The target was the DNA-binding protein VF530.

Target sequence: MMTEEERIELQKNNPLHGLKMETMLQELVDFYGWDILDAAMRFNCFHTKPTIASSVKYLKKTDWAREKVENFYLYRFKRMPRASEEEYQLPPRARTFRHGLEPKEPMELTVESILKSQAKAASAHKARSSGQNKNRRRPRD

Starting nanobody, numbered sequentially along the chain: QLQLVESGGGLVQAGGSMRLSCAASRNITAFEMGWHRQAPGKQRELVAKILFGKTNYADSVKGRFTISRDNTKNTVYLQMNSLKVEDTAVYYCAAYQKALRESYWGQGTQVTVSS

Folding the sequences together gives this model.
């Protein structure tokens, strides 16, 4: 079990540690552009006349949206190791990372690759639901 | 908009070392940063580039030059060791912004290697 002191120290290895939301979003926009971010997040403020200022305003008011962008920053942009099941339940900024991790190139993304990935995830969810139903035995009269 | 200012150039003896700096006017984390050079009568050529820890070097400088950056200072460096007369050129800092497909250039700094 990790002590509070150990947790505080390892949180400093989180790329989000001390990172202003404006800076986080600016880095994502500089690399991916608004079109890719809109496809990934599907927020109206990323689609209609997007600006850093208007988007930060939205993210400051909307926890689930902010965390969606923060997860994208950690795992797609910085390519940090996948969080354990326990750590994943924490807000992205509260997660810990071991010492010595080096930055990696951001994941190459296109609007097309994002849409394909979203469609694949939807199909997998649907197939899992159908499989559960197919395995049930029906009662007989 | 991104502004780049080079410094650290000058005169150096062959076999010597020199470090160039490039100060950026804002955060460069998501930019591909690079150094190019142009010798008299030659076309500008890539010397080194860096993006998210990945570096690439021209064959003529491999093992002698090292590109690095400090994103907290918005600064990129070129450490030049074992300098040769053929390294004499104007060195330019460049930034490439992938999302906008735009390049930004500094005004250059002269490096002169004397025998």

All structures and outcomes below were computed predictions, and binding was never measured.

## Design 1

R26N+T29R changed two CDR1 residues: Arg26 had formed a salt bridge with target Asp30, and Thr29 had packed against and hydrogen-bonded to target Glu27. The design was predicted to bind far more weakly and could not be placed reliably on the target. Loss of the salt bridge may have contributed. The starting nanobody remained the baseline.

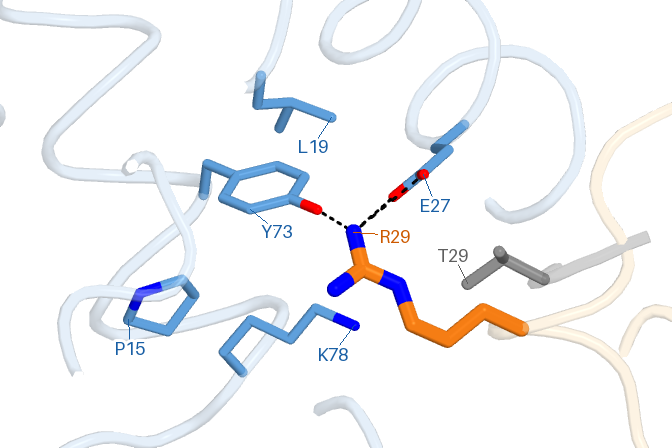
T29R near target Glu27, Tyr73 and Lys78, with the old side chain in gray, the new one in orange and target residues in blue. Dashes in these pictures mark polar contacts in a single prediction; the text goes by what most predictions agree on, which may be fewer bonds.

## Design 2

T29Y+K98R replaced Thr29, the partner of target Glu27, and CDR3 Lys98, which lay against target Phe31 and paired with Glu108. The edits were predicted to improve binding greatly and became the baseline. Tyr29 spanned target Glu27, Phe77 and Lys78 and hydrogen-bonded to Lys78, while binder Arg26 gained contact with target Gln26. Arg98 retained the Phe31 contact but not the salt bridge, and binder Gln97 lost its hydrogen bond to target Asp30. The tyrosine's broader reach plausibly outweighed these losses, although neither edit was tested alone.

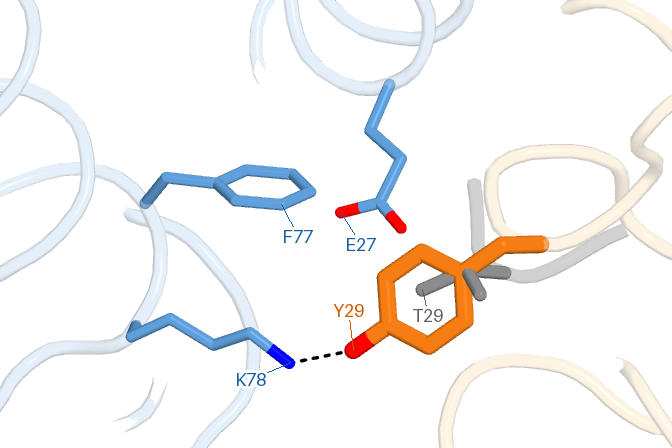
T29Y with target Glu27, Phe77 and Lys78.

## Design 3

In R26S+Q97R, serine replaced the arginine touching target Gln26 and Asp30, and arginine replaced a CDR3 glutamine that only grazed Asp30. This was expected to hurt severely. No dependable pose emerged, suggesting that an arginine in CDR3 could not stand in for the one removed from CDR1.

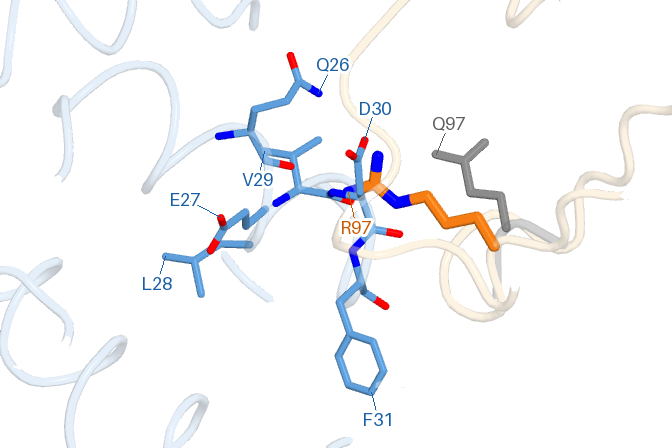
Q97R, overlaid on the baseline pose, near target Val29, Asp30 and Phe31.

## Design 4

R26Y+Y29W exchanged the arginine paired with target Asp30 and the tyrosine spanning target Glu27, Phe77 and Lys78. Binding was predicted to be much weaker, and the complex was too uncertain to assign contacts. Removing both a positive charge and a hydroxyl may have cost two polar interactions.

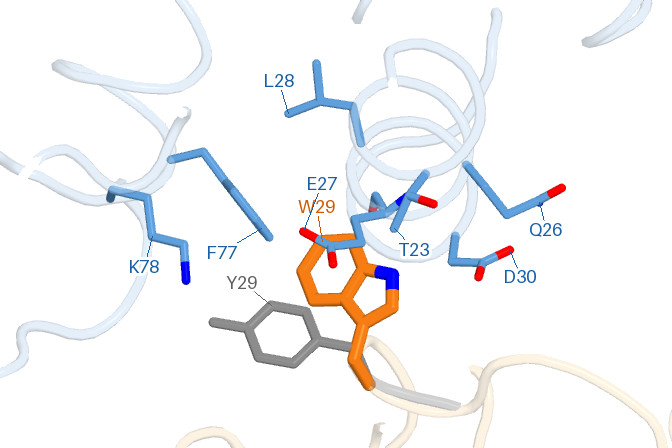
Y29W, overlaid on the baseline pose, beside target Glu27, Phe77 and Lys78.

## Design 5

A99G+L100T altered CDR3, where Ala99 rested on target Tyr32 and Leu100 had no consistent target partner. The design was predicted to bind more tightly, and both edits entered the baseline. Gly99 made backbone-to-backbone hydrogen bonds with target Asp30 and Phe31. Binder Arg98 added another to Asp30, and Gln97 regained its hydrogen bond to that residue. Glycine's small size and flexibility may have let the loop approach the target backbone, though an indirect effect of Thr100 could not be excluded.

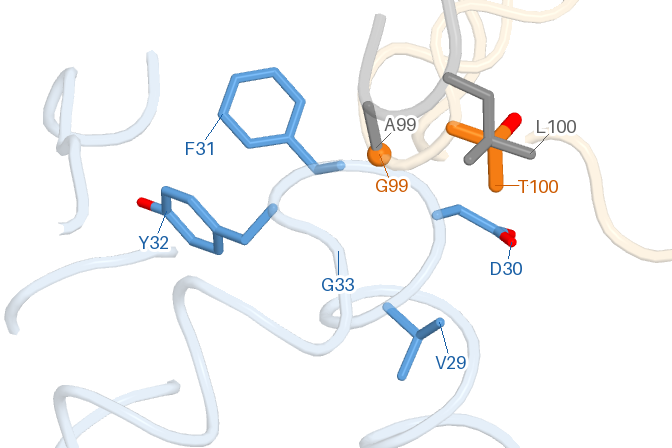
A99G+L100T with target Asp30, Phe31 and Tyr32.

## Design 6

K54N+G99D changed CDR2 Lys54, then in marginal contact with target Glu105, and Gly99, which bonded to the backbone of target Asp30 and Phe31. The pair was predicted to impair binding sharply and yielded no reliable complex. An aspartate could have crowded the backbone contact while bringing negative charge near Asp30.

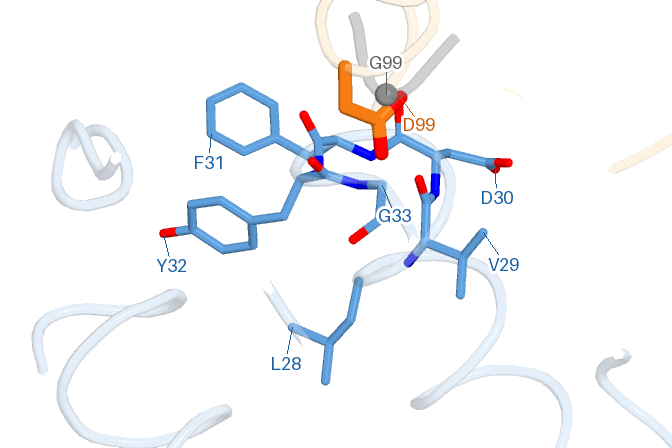
G99D, superimposed on the baseline pose, near target Asp30, Phe31 and Tyr32.

## Design 7

Y29A+R98W replaced the tyrosine against target Glu27, Phe77 and Lys78, and the arginine that by now engaged target Asp30, Phe31 and Glu108. These edits were expected to hurt. Ala29 scarcely reached Glu27. Trp98 packed against target Phe31, Tyr32, Glu108 and Leu109 and bonded to the Phe31 backbone, while binder Gln97 shifted to the backbone of target Val29 and Asp30. The tryptophan's wider contact apparently did not offset losing the tyrosine's interactions and the Glu108 salt bridge.

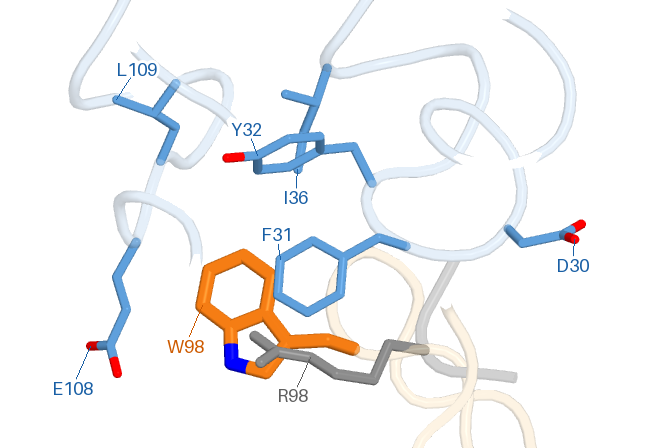
R98W among target Phe31, Tyr32, Glu108 and Leu109.

## Design 8

Y29K+F52M substituted two aromatic residues, Tyr29 and CDR2 Phe52. Both touched target Phe77, and Phe52 also met target Phe31 and Pro106. The design was predicted to bind far more weakly, and its placement was unresolved. Flexible side chains were probably poor substitutes for rings on this largely nonpolar patch.

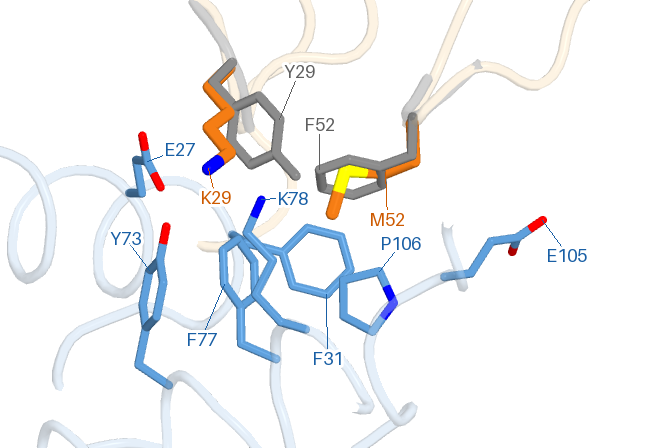
Y29K+F52M, overlaid on the baseline pose, with target Phe31, Phe77, Lys78 and Pro106.

## Design 9

F31W+F52E enlarged the binder's Phe31, which lay against target Asp30, and replaced the ring contacting target Phe31, Phe77 and Pro106. The edits were predicted to impair binding heavily. No trustworthy contacts were available, but burying a glutamate among nonpolar residues would generally be costly.

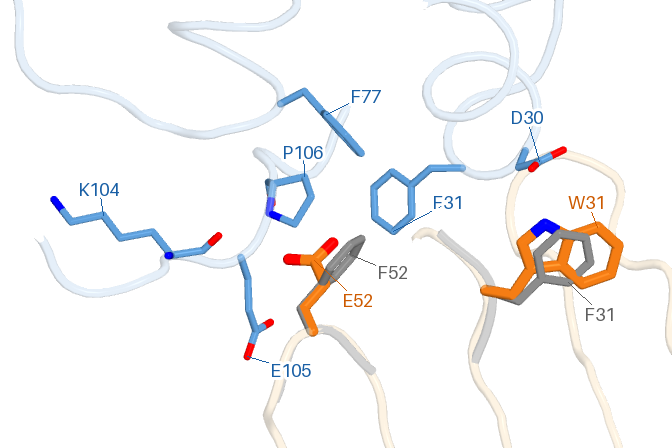
F31W+F52E, superimposed on the baseline pose, with target Asp30, Phe31, Phe77 and Pro106.

## Design 10

R26S+F31H changed two binder neighbors of target Asp30, one forming a salt bridge and the other packing against it. Much weaker binding was predicted. His31 preserved the packing, whereas Ser26 had no stable contact with the target. This pointed to the missing arginine as a likely cause, without excluding a cost from histidine.

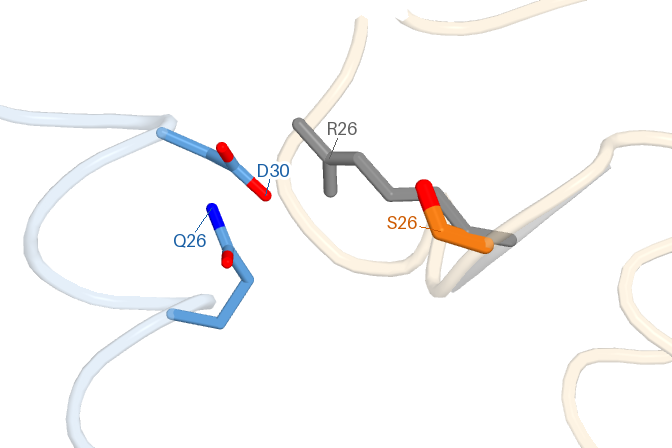
R26S with target Gln26 and Asp30.

## Design 11

Y29W+A30S edited adjacent CDR1 residues: Tyr29 touched target Glu27, Phe77 and Lys78, and Ala30 touched target Glu27 and Phe31. The combination was expected to hurt considerably. Trp29 kept Phe77 and Lys78 and reached target Pro103 and Pro106, but lost the Lys78 hydrogen bond. Ser30 met target Phe31 and Phe77, and binder Phe52 traded Phe77 for target Glu105. Neither new residue held Glu27, which suggested a poorer fit along that helix.

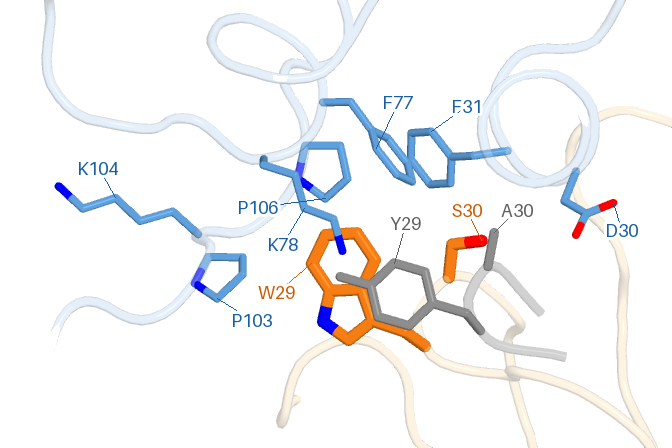
Y29W+A30S near target Phe31, Phe77, Lys78, Pro103 and Pro106.

## Design 12

F31S+R98S put serines in place of binder Phe31, against target Asp30, and Arg98, against target Asp30, Phe31 and Glu108. The design was predicted to bind far more weakly and had no well-defined pose. Serine was probably too short to supply the packing, and it could not form the salt bridge.

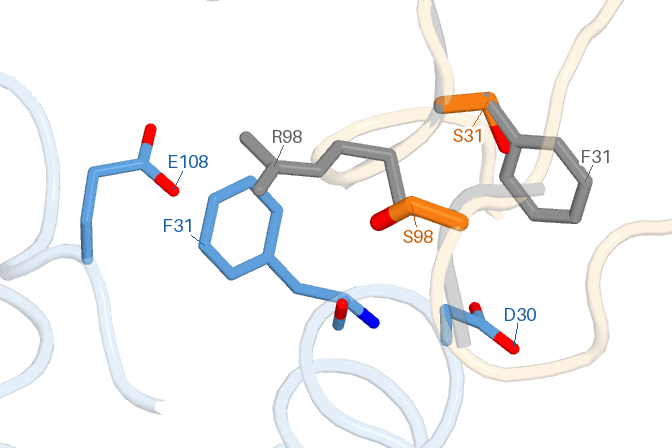
F31S+R98S, overlaid on the baseline pose, with target Asp30, Phe31 and Glu108.

## Design 13

Y29E+F52W changed the two binder rings that shared target Phe77. A large impairment of binding was predicted, with no reliable arrangement of the chains. Glu29 may have been repelled by target Glu27, and Trp52 may have been too bulky, but these effects could not be separated.

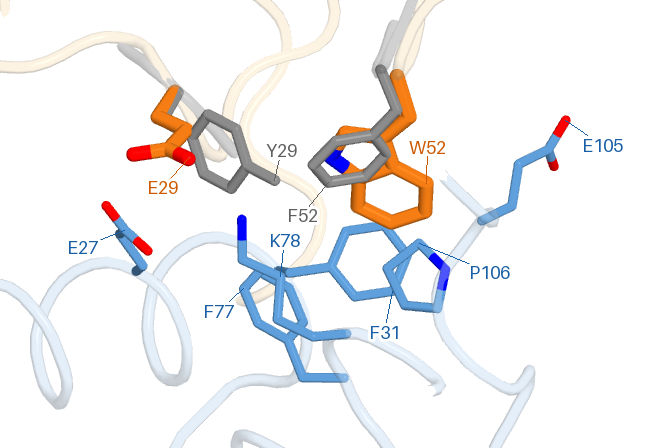
Y29E+F52W, superimposed on the baseline pose, near target Glu27, Phe31, Phe77 and Lys78.

## Design 14

G53S+R98K altered CDR2 Gly53, which had no regular target contact, and Arg98, which engaged target Asp30, Phe31 and Glu108. Binding was predicted to be essentially unchanged, and the baseline was kept. Ser53 found no lasting partner. Lys98 retained the Phe31 packing and Glu108 salt bridge but lost the backbone bond to Asp30. Among other shifts, binder Leu51 reached target Phe31, and Gln97 bonded to the target backbone. Lysine appeared to fill most of arginine's role.

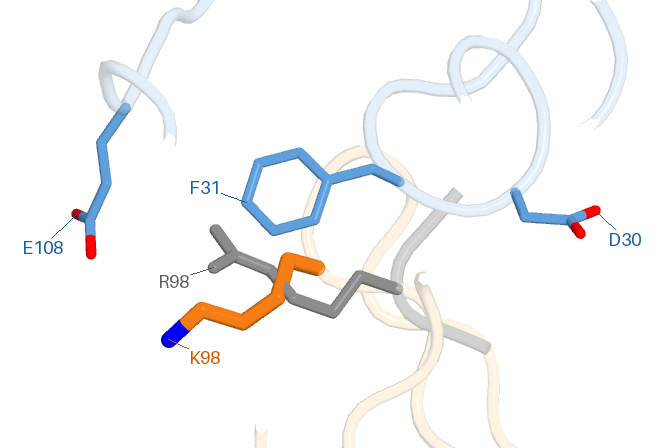
R98K with target Asp30, Phe31 and Glu108.

## Design 15

F31N+G99I replaced the binder ring against target Asp30 and the glycine bonded to the backbone of target Asp30 and Phe31. The edits were expected to hurt greatly, and the pose was uncertain. As with aspartate in design 6, a side chain at position 99 may have obstructed the close approach of the backbones.

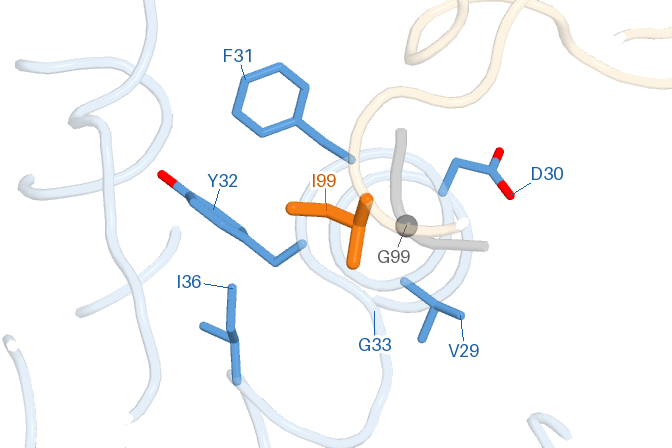
G99I, overlaid on the baseline pose, beside target Asp30, Phe31 and Tyr32.

## Design 16

A30L+Q97H changed Ala30, tucked against target Glu27 and Phe31, and Gln97, which touched and hydrogen-bonded to target Asp30. The design was predicted to bind much more weakly and gave no dependable contacts. Leucine may have overfilled a small space, and histidine may not have matched glutamine's bonding geometry.

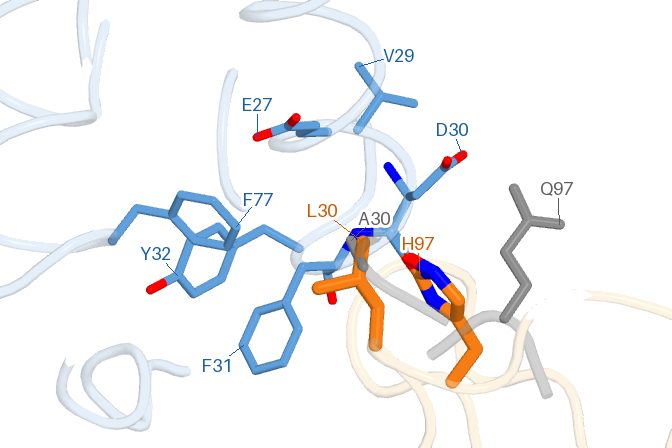
A30L+Q97H, superimposed on the baseline pose, with target Glu27, Asp30, Phe31 and Phe77.

## Design 17

F31L+G53S replaced binder Phe31, which packed against target Asp30, and Gly53, which lacked a stable partner. The pair was predicted to improve binding and was carried forward. Leu31 kept the Asp30 contact, and Ser53 hydrogen-bonded to target Glu105. Binder Asn27 newly touched target Thr23 and Glu27, hydrogen-bonding to the latter, while Ala30 lost target Phe31 and Phe52 lost target Phe77. Because Ser53 had made no such bond in design 14, its effect may have depended on a small repositioning allowed by Leu31.

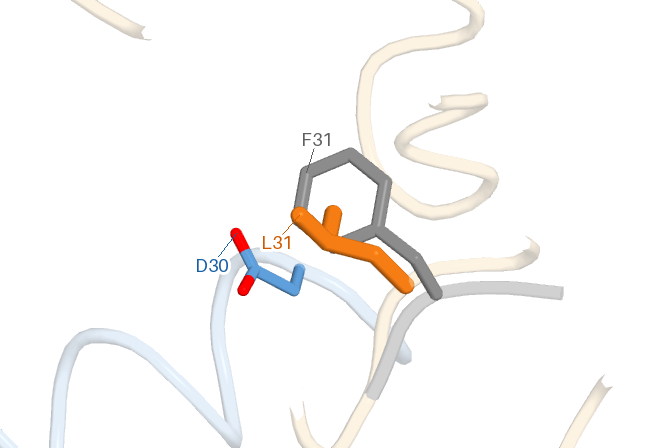
F31L with target Asp30.

## The final design and the target's preferences

Design 17 was the best overall and was predicted to bind far more tightly than the starting nanobody. It carried T29Y+F31L+G53S+K98R+A99G+L100T, and its interface was modelled with confidence.

Final sequence: QLQLVESGGGLVQAGGSMRLSCAASRNIYALEMGWHRQAPGKQRELVAKILFSKTNYADSVKGRFTISRDNTKNTVYLQMNSLKVEDTAVYYCAAYQRGTRESYWGQGTQVTVSS

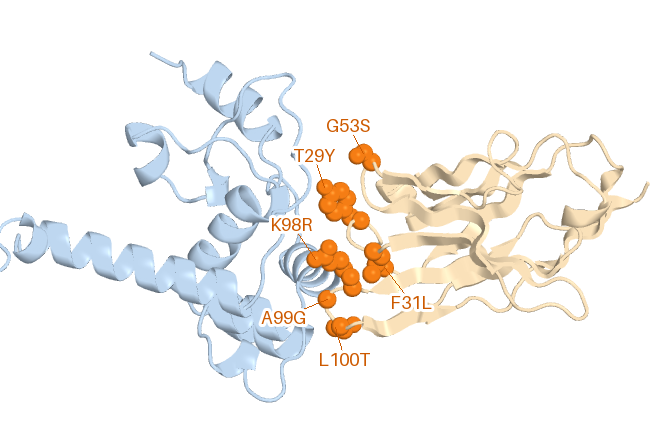
The final complex, with the target in pale blue, the binder in pale orange and side chains differing from the start as orange spheres.

The predictions favored positive charges and hydrogen-bond donors facing the target's acidic residues. Binder Arg26 and Gln97 engaged target Asp30, Asn27 met target Glu27, and Ser53 and Lys54 met target Glu105. Position 98 suited a long basic side chain, arginine or lysine, that could lie on target Phe31 and reach Glu108.

They also favored closely matched sizes: tyrosine at binder position 29 across target Glu27, Phe77 and Lys78, phenylalanine at 52 against target Phe31 and Pro106, and leucine or phenylalanine at 31 against target Asp30. Alanine suited position 30, and glycine at 99 accompanied backbone pairing with the target.

Because edits came in pairs, individual penalties remained inferences. Within that limit, the predictions argued against removing binder Arg26, replacing Tyr29 or Phe52 even with tryptophan, enlarging Ala30 or Gly99, making position 31 polar, or placing acidic residues at 29, 52 or 99.